# Side-chain edits in an antibody Fv modelled against a Brevundimonas BLUF domain protein

A glutamine, polar between a leucine and a valine, lies on a β-strand of the BLUF domain-containing protein from Brevundimonas. This protein, of which the sequence below may represent a single domain, was the target for an antibody Fv. Every structure and binding outcome described here came from computation rather than experiment.

Target sequence: MSGELERLIYASQATRDYPSLEAIAGIVEVSDRNNRQNGVTGALVLADGVFLQVLEGAAPDIELTLSRLLRDPRHTDLQVLQRHPVGFRQFEGWGLVGAALEPTRQSVMDELIGFAQADPDYVVDRVRTLVADQASREAGGRSNDSI

Starting Fv: VH: EVQLVQSGAEVKKPGASVKVSCKASGYTFKYYKIYWVRQAPGQGLEWIGEIQPYDGYTNFNEKFKSRATLTVDTSTSTAYLELSSLRSEDTAVYYCARAIFYYYWGQGTLVTVSS VL: DIQMTQSPSSLSASVGDRVTITCKASQNISRRLAWFQQKPGKAPKGLIRSASTLLSGVPSRFSGSGSGTDFTLTISSLQPEDFATYYCQQYYERPLTFGQGTKVEIK

A model of the two together, with the target as the first chain:
Amino acid sequence: MSGELERLIYASQATRDYPSLEAIAGIVEVSDRNNRQNGVTGALVLADGVFLQVLEGAAPDIELTLSRLLRDPRHTDLQVLQRHPVGFRQFEGWGLVGAALEPTRQSVMDELIGFAQADPDYVVDRVRTLVADQASREAGGRSNDSI
Amino acid sequence: EVQLVQSGAEVKKPGASVKVSCKASGYTFKYYKIYWVRQAPGQGLEWIGEIQPYDGYTNFNEKFKSRATLTVDTSTSTAYLELSSLRSEDTAVYYCARAIFYYYWGQGTLVTVSS
Amino acid sequence: DIQMTQSPSSLSASVGDRVTITCKASQNISRRLAWFQQKPGKAPKGLIRSASTLLSGVPSRFSGSGSGTDFTLTISSLQPEDFATYYCQQYYERPLTFGQGTKVEIK
Repeated sequence: MSGELERLIYASQATRDYPSLEAIAGIVEVSDRNNRQNGVTGALVLADGVFLQVLEGAAPDIELTLSRLLRDPRHTDLQVLQRHPVGFRQFEGWGLVGAALEPTRQSVMDELIGFAQADPDYVVDRVRTLVADQASREAGGRSNDSI
Repeated sequence: EVQLVQSGAEVKKPGASVKVSCKASGYTFKYYKIYWVRQAPGQGLEWIGEIQPYDGYTNFNEKFKSRATLTVDTSTSTAYLELSSLRSEDTAVYYCARAIFYYYWGQGTLVTVSS
Repeated sequence: DIQMTQSPSSLSASVGDRVTITCKASQNISRRLAWFQQKPGKAPKGLIRSASTLLSGVPSRFSGSGSGTDFTLTISSLQPEDFATYYCQQYYERPLTFGQGTKVEIK
């Protein structure tokens, strides 16, 4: 009954200027904790004042998480870009993991939004790469990634 | 297809109230804020306020807060603006619009206030 | 409240001209700015979000730029269907506020 796994892709507008992942660390940390408690996993990408999130969980758990996101004053104007059943999680191990894109890469966010309905698997794969790159950069792999 | 369809034009006397409806279709109504915006004849756009259908939370432009009421009926996917104590300067076209990205507006509702 | 001031209030231009409209905010709004087009008797239509991001279905001759307090909408080659009034809007904080509008007339 409640066991079918869904994946949700949504975008929203940041209400403040967040120039880096460090600037949104509180959002990511709180959401990671809340999502873990609710059986939800996912990722967040920030660029050009827009949050894009991929969330995975049972439908009731996704609904509960959305109700909290709708009341979070750090963003507004949530739009569901895609929601569909899936067979497995792509972000196991994280209630939420995040990446922030440099201003010079704002077109990546437009690409993600543009493909969300037509090719959600592409968007998920792209987001997984972005969060992995962010993790490597923070772990001191920065010099290798800049080539 | 996403649509926002508003109620028809209204003529009111000063001191009356008006209730404008905005029926949404083609999407999950509770996920998106509804903005209300008005435009007096020959004038620019003025934001009245917003409502979040999921929980009924509202924000208002302070200019309207004492006279405006925003409500939703999620069972019919309809948002409502009620404006009380009408004056002639409230004569305007009233629009509903769906956040985010500014893609979807209602067709507008002309409210004329005259004695 | 954040005041949005557009310039000019109106302009006349020929088909093919490059048109530039400016919008100034009374305080830093980052890139939290949208542009709208409105034709007579019609609802506004969104053009641009986040100062420079073109909405789906909007012709590529439209572009936006700016950050902070100074913003620009550009129409690179004016077409007959671009006769309209253009509005900027900040969404940095509530209340949401619009510029007073710029009327573009085709000669």

The starting Fv had no reliably modelled position on the target. In each round, a script edited the best design so far, called the template, and the variant was compared with it. Numbering is sequential along each chain. Binder residues are marked heavy or light, and unmarked residues belong to the target.

## 1. Heavy Tyr54Arg

Carrying heavy Tyr54Arg, the complex was predicted to be less stable than the template. The edit replaced an aromatic ring in CDR-H2 with a flexible, positively charged side chain. Neither design docked convincingly, so no contact could explain the decline, and the edit was dropped.

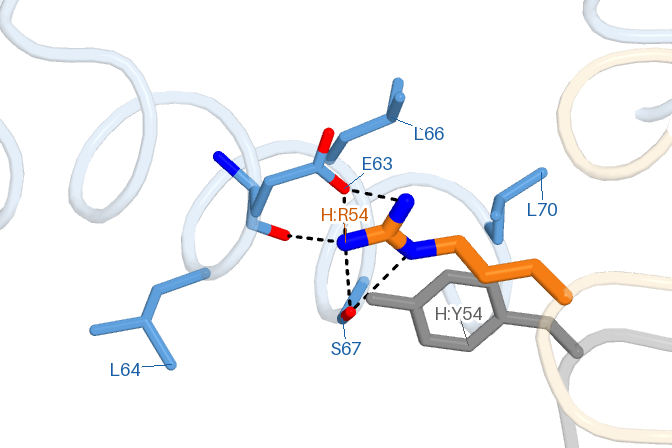
Heavy Tyr54Arg is shown with Glu63, Leu66, Ser67 and Leu70, with the old side chain in gray, the new one in orange and target residues in blue. Here and below, any dashes link polar atoms that lie close in one sampled model; the text goes by what most predictions agree on, which may be fewer bonds.

## 2. Heavy Tyr31Asn + light Tyr91Phe

With heavy Tyr31Asn + light Tyr91Phe included, the binder was expected to underperform the template. The first edit put a small amide in place of a CDR-H1 ring, and the second removed a hydroxyl from CDR-L3. The binding mode remained uncertain and the two effects could not be separated. Neither edit was kept.

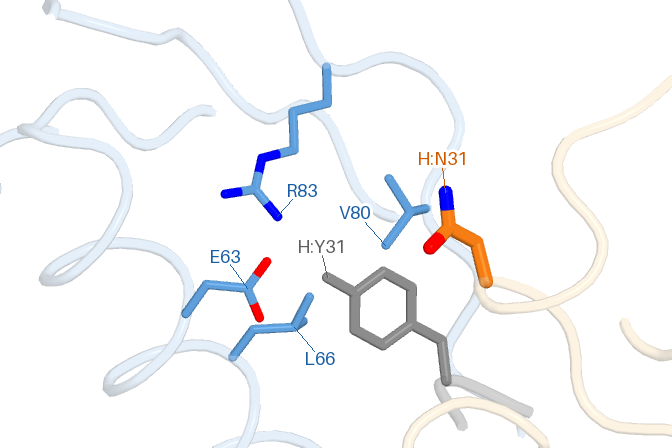
Heavy Tyr31Asn is shown with Glu63, Leu66, Val80 and Arg83.

## 3. Heavy Tyr31Arg

Heavy Tyr31Arg weakened the predicted affinity for the target. Arginine offered length and charge in place of the ring, but again no dependable arrangement emerged to account for the result. The starting Fv remained the template.

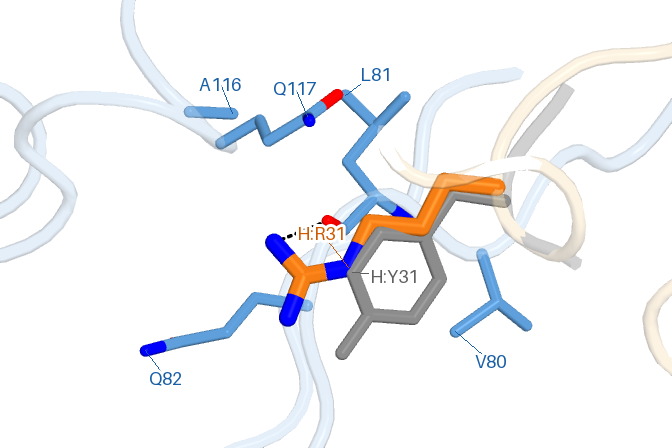
Heavy Tyr31Arg is shown with Val80, Leu81, Gln82, Ala116 and Gln117, the old binder being laid onto the new pose.

## 4. Light Ser52His

Carrying light Ser52His, the modelled complex appeared more stable than the template. The Fv now took up a defined position, in which this CDR-L2 histidine lay against the helix residue Gln106 and hydrogen-bonded to it. An imidazole reaches farther than a serine hydroxyl and offers both a flat face and polar nitrogens, which may have suited the glutamine amide. The variant became the template.

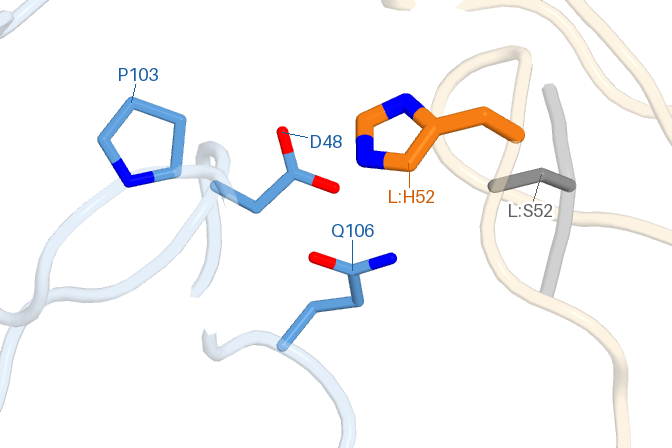
Light Ser52His is shown with Asp48, Pro103 and Gln106.

## 5. Heavy Tyr31Pro + heavy Ile100Val

With heavy Tyr31Pro + heavy Ile100Val included, the binder was predicted to fall far short of the template. Heavy Tyr31 had rested on the hydrophobic Leu66 and Val80. Heavy Ile100, in CDR-H3, had contacted Ser12, Gln13, Asp77 and Gln79, and its backbone had hydrogen-bonded to Gln79, the strand glutamine.

The variant could no longer be placed with confidence. Proline removes the aromatic surface and constrains the loop, while valine shortens the hydrophobic side chain. Either could have been responsible, and both were discarded.

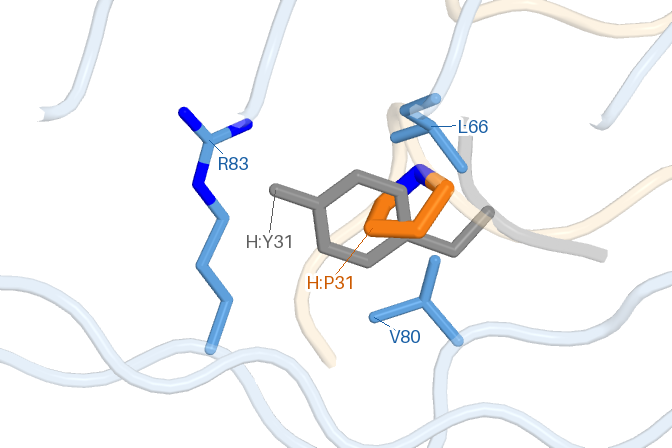
Heavy Tyr31Pro is shown with Leu66, Val80 and Arg83.

## 6. Heavy Lys33Val + light Arg31Lys

Heavy Lys33Val + light Arg31Lys left the predicted affinity about where it was. In CDR-H1, heavy Lys33 had formed a hydrogen bond with Thr76 and a salt bridge with Asp77, whereas valine only grazed Asp77. In CDR-L1, light Arg31 had paired with Asp48, whereas lysine made marginal contact with Asp48 and Gln106.

These ion pairs may have contributed little, as often happens when water competes for the charges. The template was unchanged.

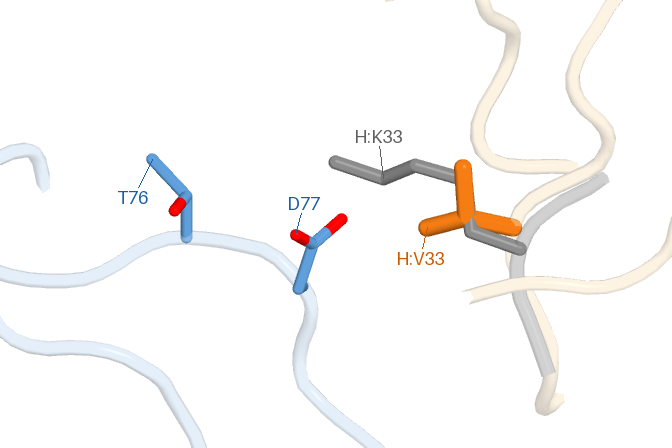
Heavy Lys33Val is shown with Thr76 and Asp77.

## 7. Heavy Tyr32Asp

Carrying heavy Tyr32Asp, the complex was computed to be far more stable than the template. Like the tyrosine before it, this CDR-H1 aspartate lay against Gln79 and hydrogen-bonded to the backbone of Val80.

The differences arose elsewhere. Heavy Arg98 of CDR-H3 gained contact with Gln79 and a hydrogen bond to the Val80 backbone, and heavy Tyr31 reached Leu70, although heavy Tyr54 lost a hydrogen bond to Glu63. A smaller, negative side chain plausibly made room for the arginine and helped position it against the strand. The edit was carried forward.

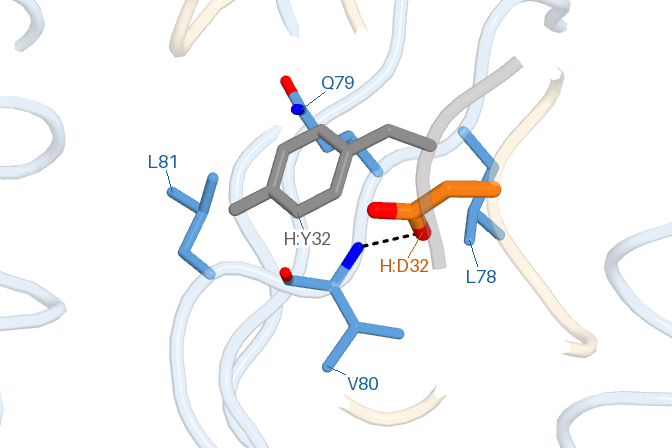
Heavy Tyr32Asp is shown with Leu78, Gln79, Val80 and Leu81.

## 8. Heavy Phe101Lys

With heavy Phe101Lys included, the binder was expected to perform far worse than the template. This CDR-H3 phenylalanine had nestled among Ala11, Ser12, Gln13, Val50, Gln79 and Ile113, with its backbone hydrogen-bonded to Gln79. The lysine variant had no credible docked position. A charged amine was probably a poor occupant for an uncharged, partly hydrophobic pocket that had held a flat ring, and the edit was rejected.

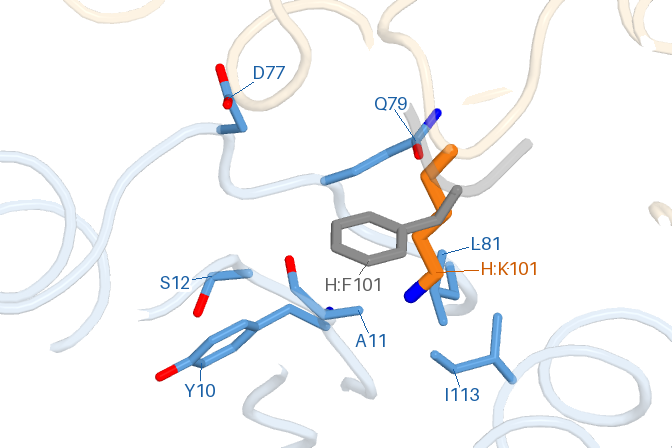
Heavy Phe101Lys is shown with Ala11, Ser12, Gln79 and Ile113, the variant being laid onto the earlier design's pose.

## 9. Heavy Tyr35Leu

Heavy Tyr35Leu sharply weakened the predicted affinity. The CDR-H1 tyrosine had hydrogen-bonded to Asp77, while leucine, shorter and without a hydroxyl, kept no consistent contact with the target. Heavy Tyr102 also lost its hydrogen bonds to Gln79 and the Gln117 backbone, although heavy Tyr31 gained one to Glu63. The tyrosine at heavy position 35 may therefore have both engaged Asp77 and supported the seating of CDR-H3. It was retained.

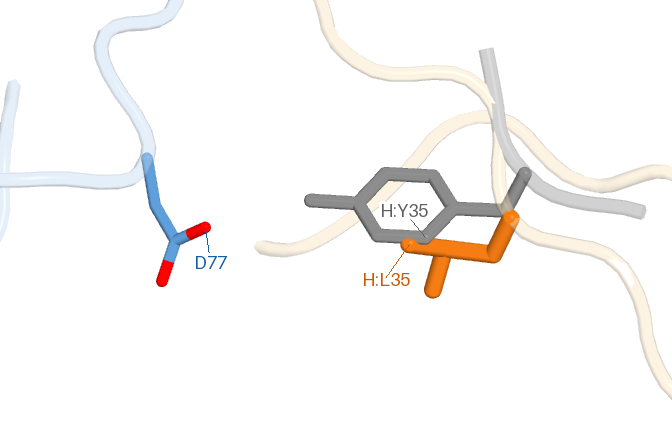
Heavy Tyr35Leu is shown with Asp77.

## 10. Heavy Tyr54His

Carrying heavy Tyr54His, the modelled complex appeared about as stable as the template. Tyrosine had covered Ser67 and Leu70 on the target helix, and the smaller histidine kept only the Leu70 contact. A ring against this leucine seemed sufficient, which would fit the poorer result for arginine in round 1, although that edit was made in a design without a settled pose. The template stood.

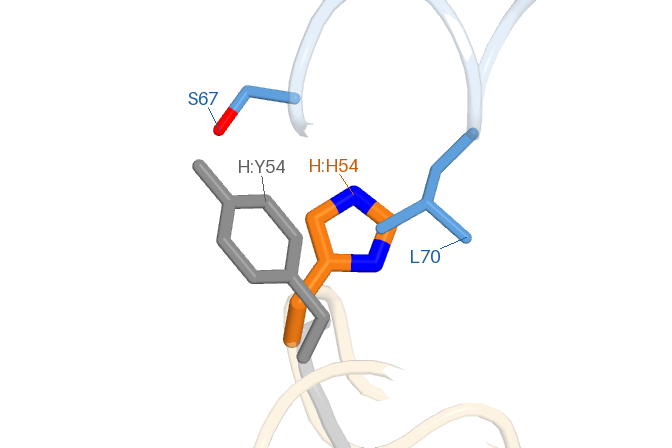
Heavy Tyr54His is shown with Ser67 and Leu70.

## 11. Heavy Phe101Leu + light Arg31Ser

With heavy Phe101Leu + light Arg31Ser included, the binder was predicted to trail the template by a wide margin. Leucine merely brushed Gln13 and Ile113 in the pocket that phenylalanine had filled, and the backbone bond to Gln79 disappeared. Heavy Tyr102 lost its own bond to Gln79 and its hold on Ile113. Light Arg31, only loosely touching Asp48 and Gln106 in this template, gave way to a serine with no lasting contact.

New hydrogen bonds from heavy Tyr31 to Glu63 and Arg83, and from light Ser30 to Asp17, did not compensate. Given round 8, loss of the phenylalanine was the likelier cause, though the pairing prevented a firm assignment. Both edits were dropped.

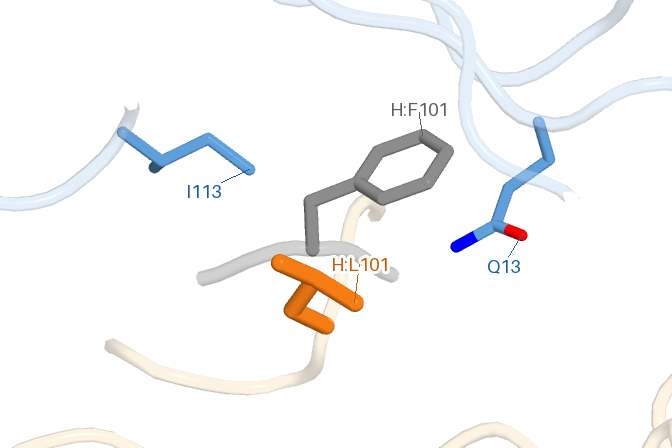
Heavy Phe101Leu is shown with Gln13 and Ile113, the old binder being laid onto the new pose.

## 12. Light Arg32Tyr

Light Arg32Tyr greatly reduced the computed affinity. This CDR-L1 arginine had lain along Gln13 and hydrogen-bonded to the backbone of Ala14. Tyrosine made only glancing contact with those residues and with Arg16, Asp17 and Gly49. Heavy Ile100 lost contact with Asp77 and heavy Tyr102 lost its bond to the Gln117 backbone, while heavy Tyr31 gained a bond to Glu63 and heavy Ala99 met Gln79.

A rigid ring presumably could not follow the flexible arginine's path to the loop backbone. The edit was not kept.

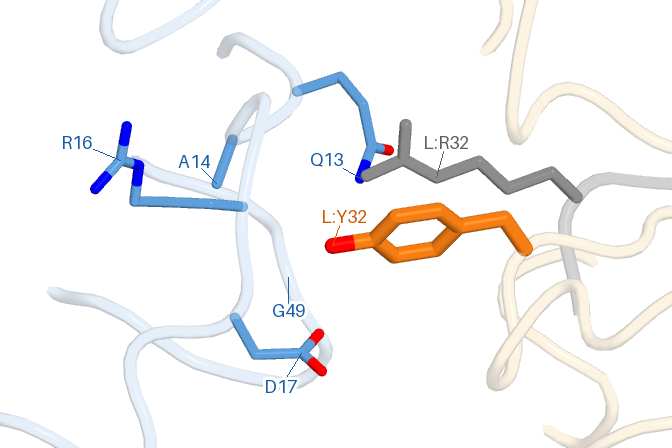
Light Arg32Tyr is shown with Gln13, Ala14, Arg16, Asp17 and Gly49.

## 13. Heavy Phe29Leu + heavy Tyr31Trp

Carrying heavy Phe29Leu + heavy Tyr31Trp, the complex was predicted to be more stable than the template. Heavy position 29, in CDR-H1, had no persistent target contact with either side chain. Tryptophan preserved the tyrosine's contacts with Leu66, Leu70 and Val80 and extended to Glu63. Heavy Gln52 also reached Leu70 and light Arg31 hydrogen-bonded to Gln106, while heavy Arg98 ceased to lie against Gln79.

A broader ring plausibly covered the hydrophobic patch better, consistent with the poorer variants bearing asparagine, arginine or proline there. The leucine could nevertheless have helped by reshaping the loop. Both edits entered the template.

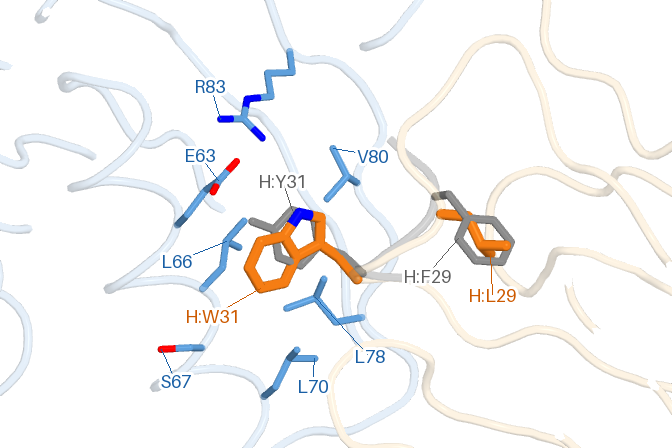
Heavy Phe29Leu + heavy Tyr31Trp are shown with Glu63, Leu66, Leu70 and Val80.

## 14. Heavy Tyr102Trp

With heavy Tyr102Trp included, the binder was expected to underperform the template severely. The CDR-H3 tyrosine had packed against Leu81, Ile113 and Gln117, hydrogen-bonding to the backbones of the latter pair and, through its own backbone, to Gln79. Tryptophan touched Gln79, Leu81 and Ile113 but made none of those bonds. Light Arg31 also lost a salt bridge with Asp48, and light Arg49 lost contact with Ile113.

The bulkier ring, lacking a hydroxyl, probably could not meet the helix backbone and unsettled its neighbours. The edit was rejected.

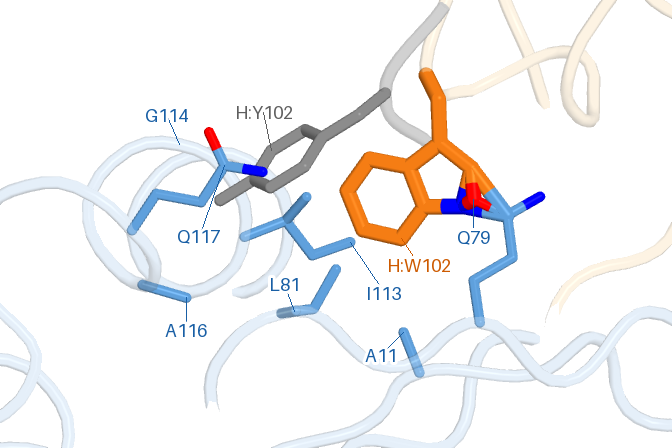
Heavy Tyr102Trp is shown with Gln79, Leu81, Ile113 and Gln117.

## The final design and the preferences of the site

The best design was that of round 13, combining light Ser52His with heavy Phe29Leu + heavy Tyr31Trp + heavy Tyr32Asp. It was predicted to bind far better than the starting Fv, through a confidently modelled interface. Light His52 was no longer among its contacts, so the Gln106 bond was not a lasting explanation for that edit's benefit.

Final Fv: VH: EVQLVQSGAEVKKPGASVKVSCKASGYTLKWDKIYWVRQAPGQGLEWIGEIQPYDGYTNFNEKFKSRATLTVDTSTSTAYLELSSLRSEDTAVYYCARAIFYYYWGQGTLVTVSS VL: DIQMTQSPSSLSASVGDRVTITCKASQNISRRLAWFQQKPGKAPKGLIRSAHTLLSGVPSRFSGSGSGTDFTLTISSLQPEDFATYYCQQYYERPLTFGQGTKVEIK

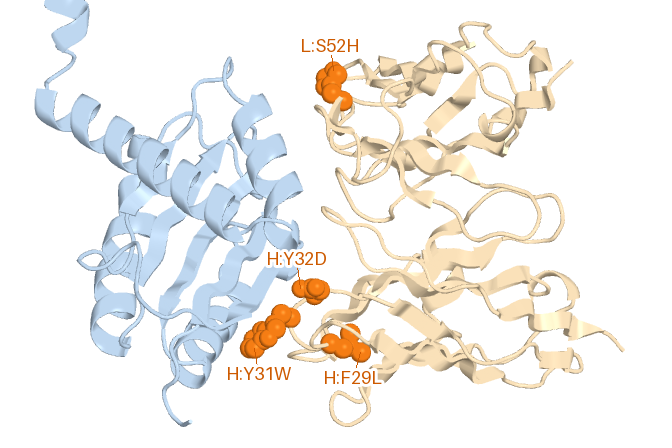
The whole final complex is shown with the target in pale blue, the binder in pale orange and the side chains that differ from the start as orange spheres.

The predictions favored an interface centred on the Gln79 strand. Heavy position 101 called for phenylalanine in the pocket beside Val50 and Ile113, and heavy position 102 for tyrosine reaching the helix backbone, with both backbones bonded to Gln79. A compact aspartate at heavy position 32 accompanied heavy Arg98 at the Val80 backbone. Around this core, the models favored a large aromatic at heavy position 31 over Leu66, Leu70 and Val80, a tyrosine at heavy position 35 for Asp77, and an arginine at light position 32 for the backbones of Ala14 and Gly49.

Heavy position 54 accepted either tyrosine or histidine, and the salt bridges of heavy Lys33 and light Arg31 appeared dispensable when edited together. The predictions argued against replacing the rings at heavy positions 31 and 101 with charged or smaller side chains, and against giving up the hydrogen bonds of heavy Tyr35, heavy Tyr102 or light Arg32 for hydrophobic surface.